The target is the Blr0366 protein from Bradyrhizobium.

Target sequence: MRTGRHRCCASCIREDGPYLIGMMKLTLVQDQAIQALMAGIVGAETFDRVFAGIRFDNIEGTMLYAFAGNAEVASDIEDSYSPYIAAVASQVLDKQVDVVIVMPKVLQ

Starting binder sequence: SVDEKEIVREADEIARRYLRGELSEDESIERLREIAEEHGVSIKGVYLLWRVIVKQERGGDPERLAKKLEAAERMFERSQ

The predicted pose of the binder on its target:
């Protein structure tokens, strides 16, 4: 048995949808592109050392979320490289990125 | 509201212990996870709040930190 389209369920977007639509998971290609461009900016050796294991995960509004190493590593990346990451990510995603938040991988 | 004030107080306590060297990063995160579970909120939100507190104590830029607090509050609202 098939039910028809539920206008109420489909149109409940106002309560949950607009905020959920504002959040987008990055694809592997997008994540890798941001990493590659950052490696070009800081140099491959510096990137591998400083950004070890980083993953650019999702964007919500103009806030980009990434995960890296531990809390101190994540904080250091955020403090030292946010403007560069924001510029690179804006280019890759074709979206405005105002804030970069980097968290430890254990919170992923 | 009331839960937010208590979360701030608890996160501040963890931050001060961390800054004094009494807690490791891992110990701090586990306590933040307990706070999140106890209050039914996102661990990411509690972590961001804690990170803002730590950076404030280290002399971070207030305007930039305020934007991160807004992100934490949005996460608390979604956790509901």
């Amino acid at each position: 048995m098939r039910t028809g389209r539920h206008r109420c369920c489909a149109s409940c977007i106002r309560e949950d949808g607009p905020y959920l639509i504002g959040m987008m998971k990055l694809t592997l290609v997008q994540d890798q592109a941001i990493q590659a461009l950052m490696a070009g900016i800081v140099g491959a050796e510096t990137f591998d050392r400083v950004f070890a294991g980083i993953r650019f995960d999702n964007i919500e509004g103009t806030m980009l979320y990434a995960f890296a190493g531990n809390a101190e590593v994540a904080s250091d990346i955020e403090d030292s490289y946010s403007p560069y990451i924001a510029a690179v990510a804006s280019q890759v995603l074709d979206k405005q990125v105002d804030v970069v938040i980097v968290m430890p991988k254990v919170l992923q | 509201s009331v839960d937010e004030k208590e979360i701030v107080r608890e996160a501040d306590e963890i931050a001060r212990r961390y800054l004094r060297g009494e807690l490791s990063e891992d110990e701090s995160i586990e306590r933040l996870r307990e706070i999140a579970e106890e209050h039914g909120v996102s661990i990411k939100g509690v972590y961001l709040l804690w990170r803002v507190i730590v950076k404030q104590e280290r002399g971070g830029d207030p305007e930039r930190l305020a934007k991160k607090l807004e992100a934490a509050e949005r996460m608390f609202e979604r956790s509901q």

Every structure and every effect on binding described here is a computational prediction, not a measurement.

Trial 1 applies Y18→R + K55→N + A71→S to the starting binder. Y18 grazes target E72, K55 forms salt bridges with target E78 and D79, and binder A71 rests on target M63. The modelled interaction gets weaker. S71 adds a hydrogen bond to target Y65, but N55 loses both salt bridges, which probably costs more.

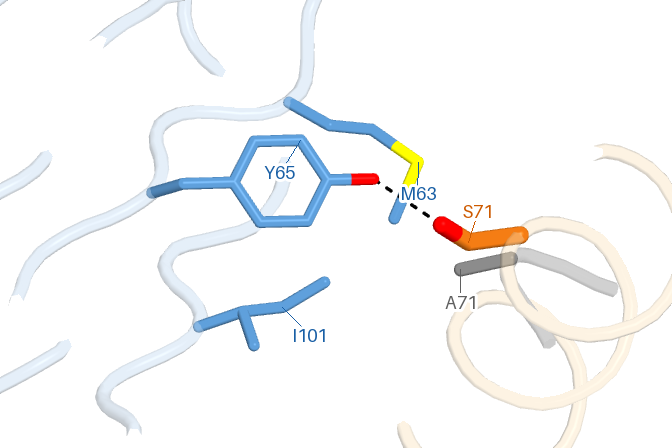
Binder A71→S near target M63, Y65 and I101, with the old side chain gray, the new one orange and target residues blue. In every panel, a dashed line is a polar contact in that particular model; the text counts only contacts that most of the models share.

Trial 2 makes E25→F + R33→Y + R78→H. E25 hydrogen-bonds to the backbone of target A71, R33 brushes target V106 and L107, and R78 pairs with target E60. The combination is predicted to be very damaging. Y33 settles against target L107, but F25 loses the backbone bond and H78 trades a salt bridge for a hydrogen bond. These polar losses may explain the drop.

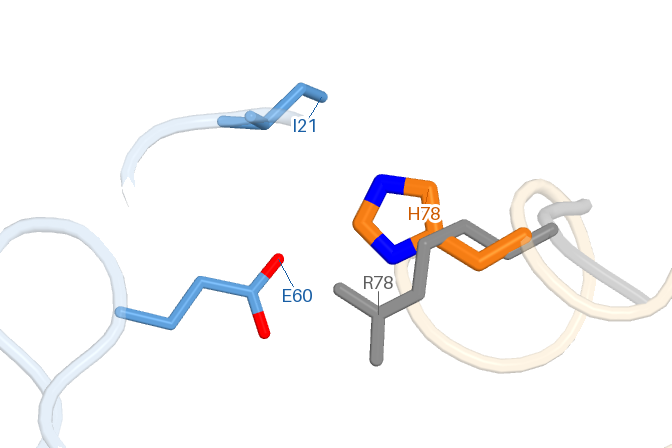
Binder R78→H beside target I21 and E60.

In trial 3, I29→A + R33→E changes two residues that lightly touch the target around V106 and L107. The variant is predicted to bind far more weakly. A29 falls out of contact, and binder E25 and R51 lose their bonds to the backbone of target A71. The mutated residues' own slight contacts do not explain so large an effect.

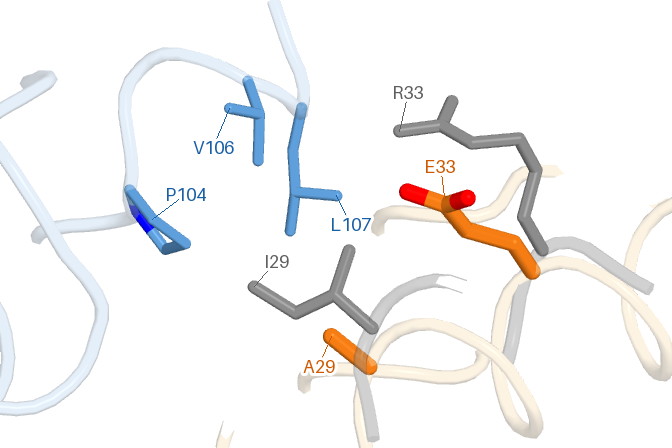
Binder I29→A + R33→E near target P104, V106 and L107.

Trial 4 tests I29→Y + R64→W + A71→L. I29 skims target P104, V106 and L107, R64 bonds to the backbone of target E78, and binder A71 meets target M63. The modelled interaction gets much weaker. Y29 packs more fully, but the binder shifts and L48 leaves target I101 and M103. The added bulk may push the central helix out of place.

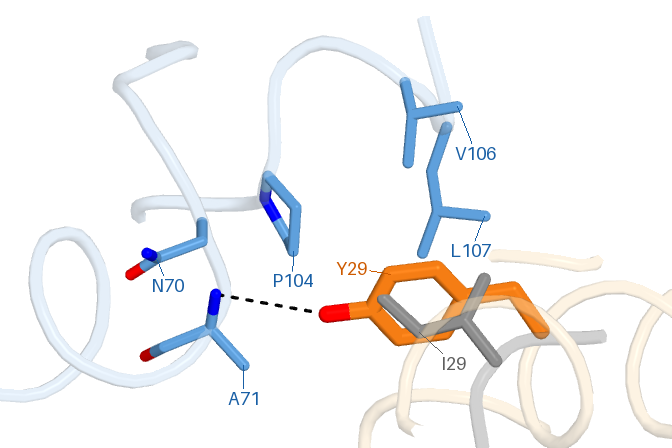
Binder I29→Y among target A71, P104, V106 and L107.

Trial 5 combines E25→W + K44→I + A71→M. E25 contacts target A71, K44 lies across target F67 and M103, and binder A71 sits against target M63. The predicted damage is severe. No reliable bound arrangement emerges, so contacts cannot tell us which hydrophobic replacement is responsible.

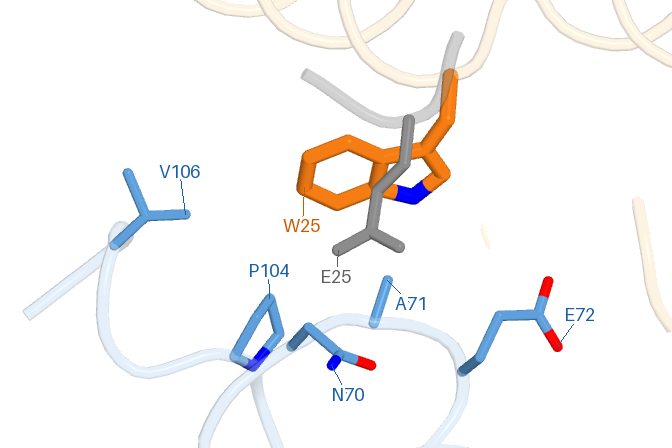
Binder E25→W near target N70, A71 and E72.

Trial 6 introduces E25→Y + K55→D + R74→K. E25 bonds to target A71, K55 pairs with target E78 and D79, and R74 just reaches target E60. This design is predicted to bind more weakly. Y25 keeps the packing without the hydrogen bond, and D55 has no lasting contact. As in trial 1, removing a positive charge opposite two acids is a likely cost.

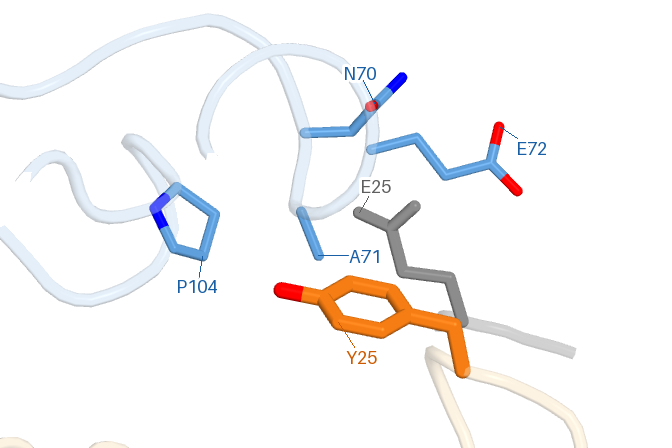
Binder E25→Y beside target N70, A71, E72 and P104.

Trial 7 is R33→A + L48→H + R64→L. R33 lies at the edge of target V106 and L107, L48 covers target I101 and M103, and R64 bonds to the backbone of target E78. The modelled interaction weakens sharply. The binder moves, A33 and L64 disengage, and H48 stays on the same patch, where its polar ring is probably a poor match for hydrophobic neighbours.

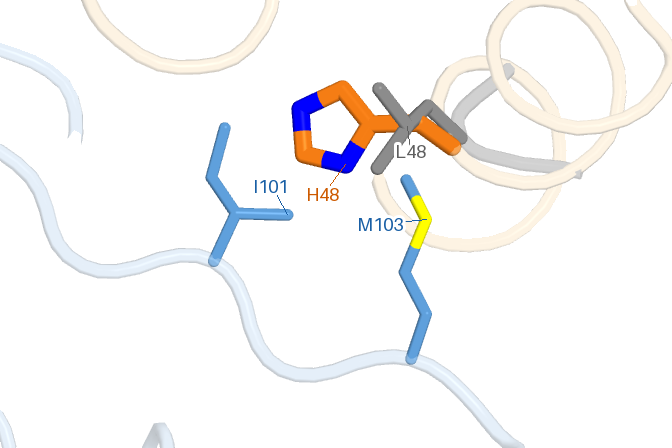
Binder L48→H against target I101 and M103.

Trial 8 makes Y18→R + Y47→Q. Y18 is peripheral, near target E72, whereas Y47 nestles among target A71, M103, P104 and L107. The pair is predicted to be highly damaging. R18 makes no stable contact and Q47 retains only L107, suggesting that this nonpolar surface needs the broad aromatic ring.

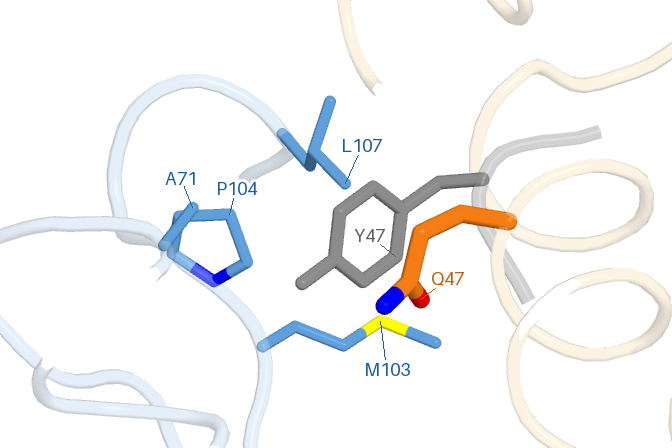
Binder Y47→Q among target A71, M103, P104 and L107.

In trial 9, E25→S + Y47→L + K67→F replaces residues touching target A71, the patch around target M103, and target V99, respectively. Predicted binding is far weaker. The binder cannot be placed with confidence, leaving the cause open, although leucine may be unable to cover the same surface as tyrosine.

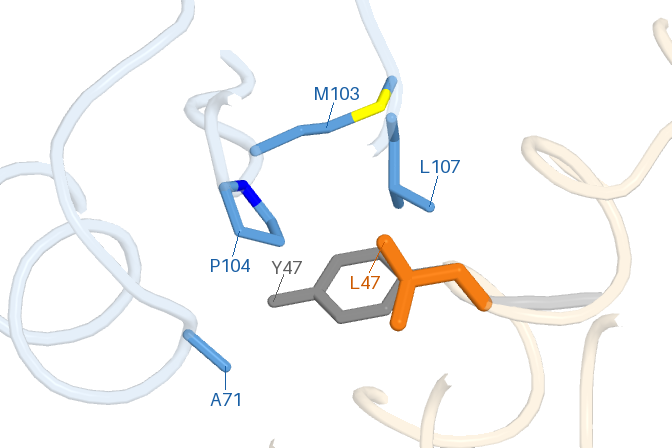
Binder Y47→L, overlaid on the starting pose, with target A71, M103, P104 and L107.

Trial 10 tests E25→R + R64→A. Both original residues hydrogen-bond to the target backbone, E25 at A71 and R64 at E78. The modelled interaction gets much stronger. R25 lies against target A71 and E72 and hydrogen-bonds to S75, while A64 only grazes target V99. Binder R51 gains a salt bridge to target E78. Arginine plausibly suits this acidic target helix better than glutamate, though neither mutation is tested alone. Both carry forward into the current lead.

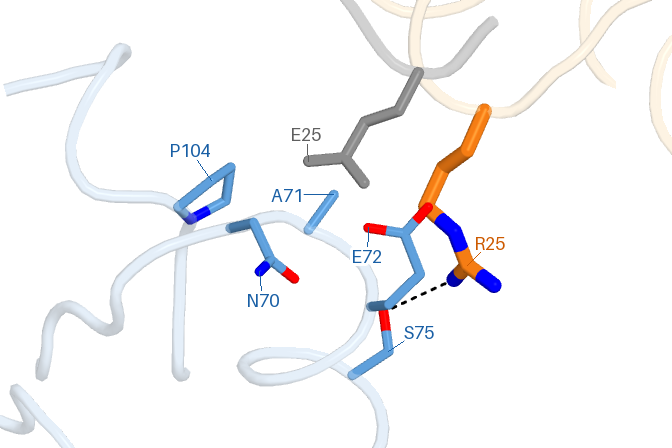
Binder E25→R beside target A71, E72 and S75.

Trial 11 adds K44→M + A64→R + K68→Q to the current lead. K44 now touches target F67, M103, L107 and Q108, A64 skims target V99, and K68 pairs with target E78 while lying on V99 and I101. The result is predicted to bind much more weakly. R64 gains a salt bridge to target D79, but the pose shifts and Q68 keeps only a hydrogen bond to E78. Losing both the charge and the packing of K68 may be the main cost.

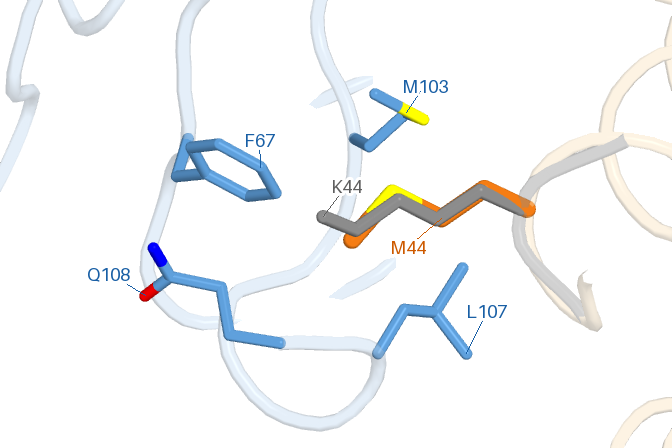
Binder K44→M near target F67, M103, L107 and Q108.

Trial 12 brings K44→E + R51→Q + A71→F. K44 rests against the target's C-terminal region, R51 forms salt bridges with target E78 and D79, and binder A71 lightly meets target M63 and Y65. The modelled interaction gets far weaker. E44 still packs and F71 gains hydrophobic contacts, but Q51 scarcely reaches E78. Extra packing apparently cannot replace the arginine's charge pairing.

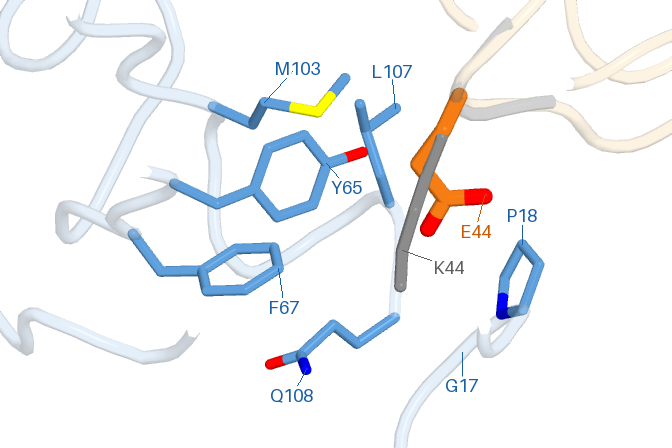
Binder K44→E among target P18, F67, M103 and L107.

Trial 13, K44→S + Y47→L + R51→N, alters the binder's third helix. K44 and Y47 share target M103 and L107, and R51 engages target S75, E78 and D79. These mutations are predicted to be severely damaging. No dependable pose results, perhaps because shortening all three side chains removes too much of the binding face.

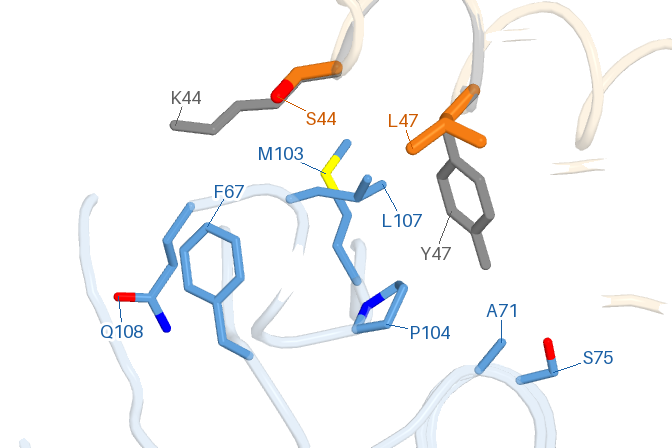
Binder K44→S + Y47→L, overlaid on the current lead's pose, near target F67, M103, P104 and L107.

Trial 14 makes Y47→I + L48→V + K68→R. Y47 covers target M103, P104 and L107, L48 touches target I101, and K68 pairs with target E78. Predicted binding weakens greatly. R68 keeps the salt bridge and adds hydrogen bonds, yet the binder shifts and I47 holds only M103. The smaller, beta-branched residues probably fill the interface less well, and they also tend to disfavor helices.

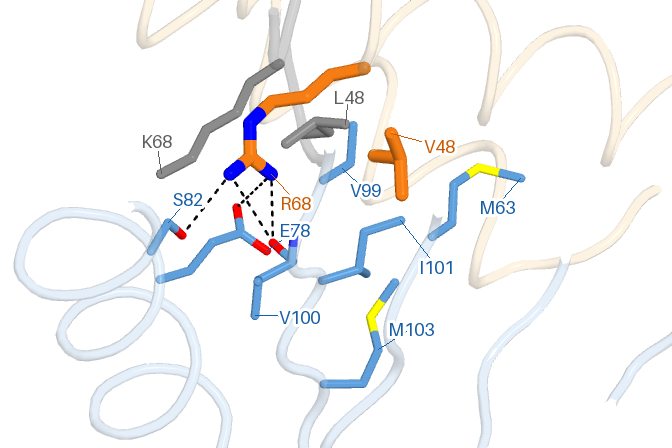
Binder L48→V + K68→R near target E78, S82, V100 and I101.

In trial 15, I43→F + L48→M changes residues that lean on target L107 and I101, respectively. The modelled interaction becomes much weaker. Both contacts survive, and M48 also reaches target M103. Binder K44 loses target Q108 and binder R74 loses a salt bridge to target E60, but the contacts offer no clear explanation for the size of the drop.

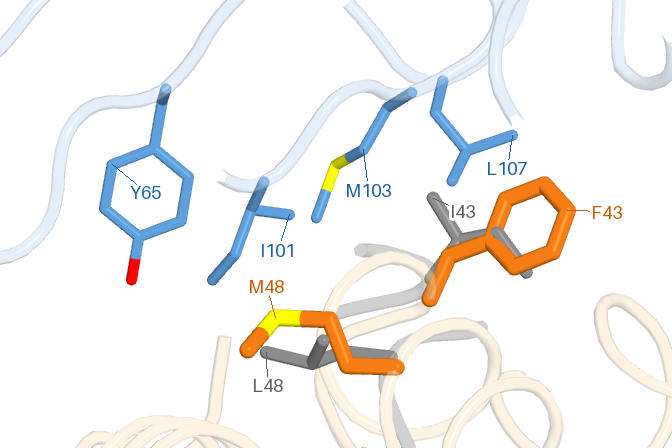
Binder I43→F + L48→M with target I101, M103 and L107.

Trial 16 tests R25→E + K44→M + K67→R. R25 bonds to target S75, K44 touches target F67, M103, L107 and Q108, and K67 pairs with target D98 beside V99. The variant is predicted to bind more weakly. E25 makes backbone hydrogen bonds but sits close to the like charge of target E72. M44 loses L107 and Q108, and R67 exchanges D98 for target T62. Repulsion at binder position 25 is a plausible contributor, consistent with trial 10.

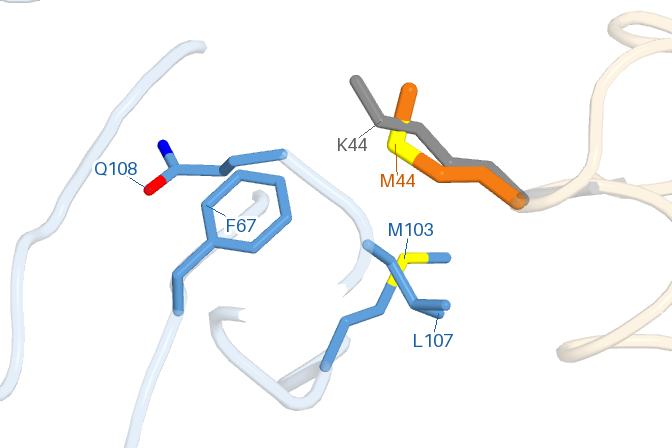
Binder K44→M beside target F67, M103, L107 and Q108.

Trial 17 introduces A71→F + M75→I in the binder's fourth helix, where A71 brushes target M63 and Y65 and M75 rests on Y65. The change is predicted to be strongly damaging. F71 presses against target E60 and M63, the pose moves, and I75 loses contact. The large ring may displace the helix, or isoleucine may lack methionine's reach.

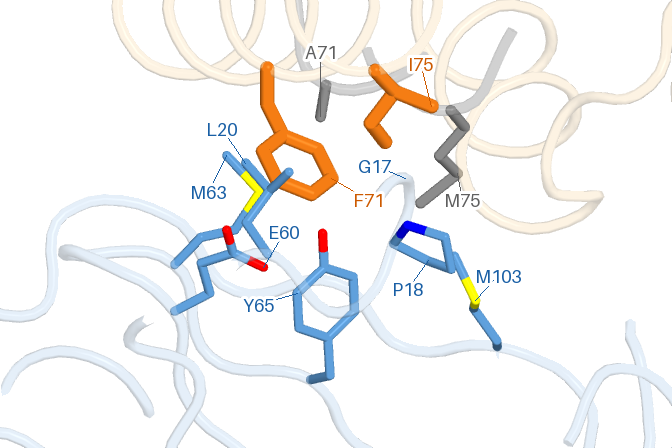
Binder A71→F + M75→I near target E60, M63 and Y65.

Trial 18 combines Y18→V + K44→Q + K67→R. Y18 has no lasting target contact, K44 lies among target F67, M103, L107 and Q108, and K67 engages target D98 and V99. This design is predicted to bind more tightly. Q44 keeps M103 and L107 and hydrogen-bonds to the L107 backbone, R67 preserves lysine's contacts, and V18 stays off the interface. Binder R25 also gains a salt bridge to target D76. The new polar contacts may explain the gain, though no single mutation can be credited. All three join the current lead.

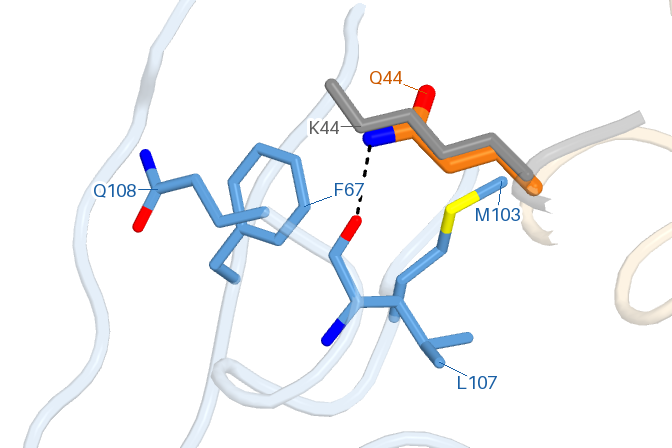
Binder K44→Q among target F67, M103, L107 and Q108.

Trial 19 makes D26→Y + L48→W + K68→F. D26 contacts target N70 and A71, L48 sits on target I101, and K68 engages target E78, V99 and I101. The modelled interaction gets far weaker, and no trustworthy complex is found. The aromatic side chains may crowd the interface, and phenylalanine cannot supply lysine's charge.

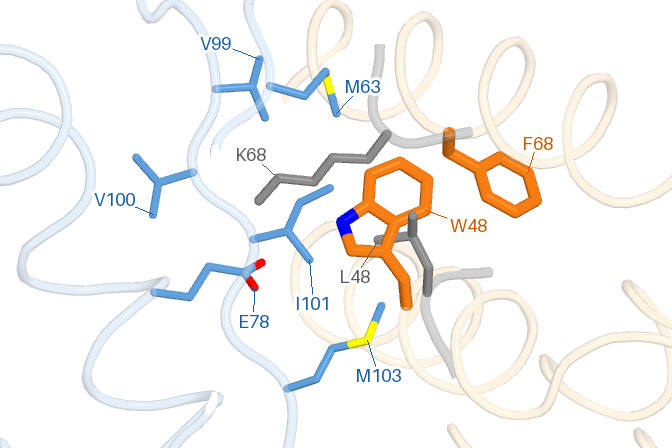
Binder L48→W + K68→F, overlaid on the current lead's pose, near target E78, V99, I101 and M103.

The best design overall comes from trial 18. It carries Y18→V + E25→R + K44→Q + R64→A + K67→R, has a confidently modelled interface, and is predicted to bind far more tightly than the starting binder.

Final binder sequence: SVDEKEIVREADEIARRVLRGELSRDESIERLREIAEEHGVSIQGVYLLWRVIVKQERGGDPEALARKLEAAERMFERSQ

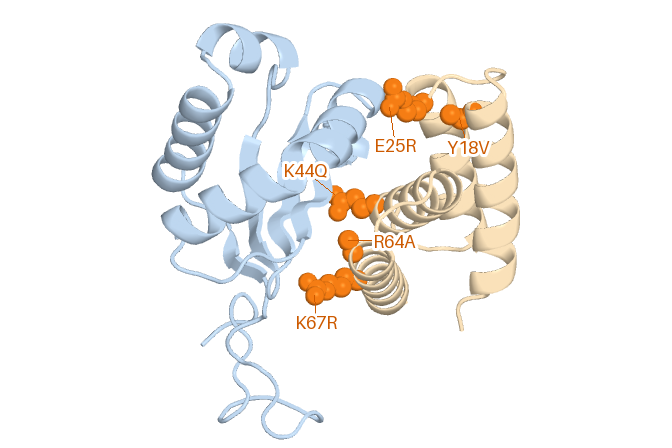
The final complex, with the target pale blue, the binder pale orange and side chains that differ from the start as orange spheres.

For this target, the predictions favor a closely fitted hydrophobic centre surrounded by positive charge. In the centre, binder Y47 lays an aromatic ring over target M103, P104 and L107, while binder L48, I43 and M75 meet target I101, L107 and Y65, respectively. Binder position 44 appears suited to glutamine, which both packs and hydrogen-bonds to the target backbone.

Around that centre, long basic side chains match the target's acids. Binder R25 pairs with target D76, and binder R51, K55 and K68 engage the target's E78 and D79 patch. Binder R67 pairs with target D98, and binder R74 and R78 with target E60.

The predictions argue against replacing binder Y47 or L48, even with other hydrophobic residues, against removing the positive charge at 51, 55 or 68, against acidic or aromatic residues at 25, and against bulk at 71. Because every trial changes several residues, these preferences remain inferences, and a variant that gains new contacts is often still predicted to bind more weakly.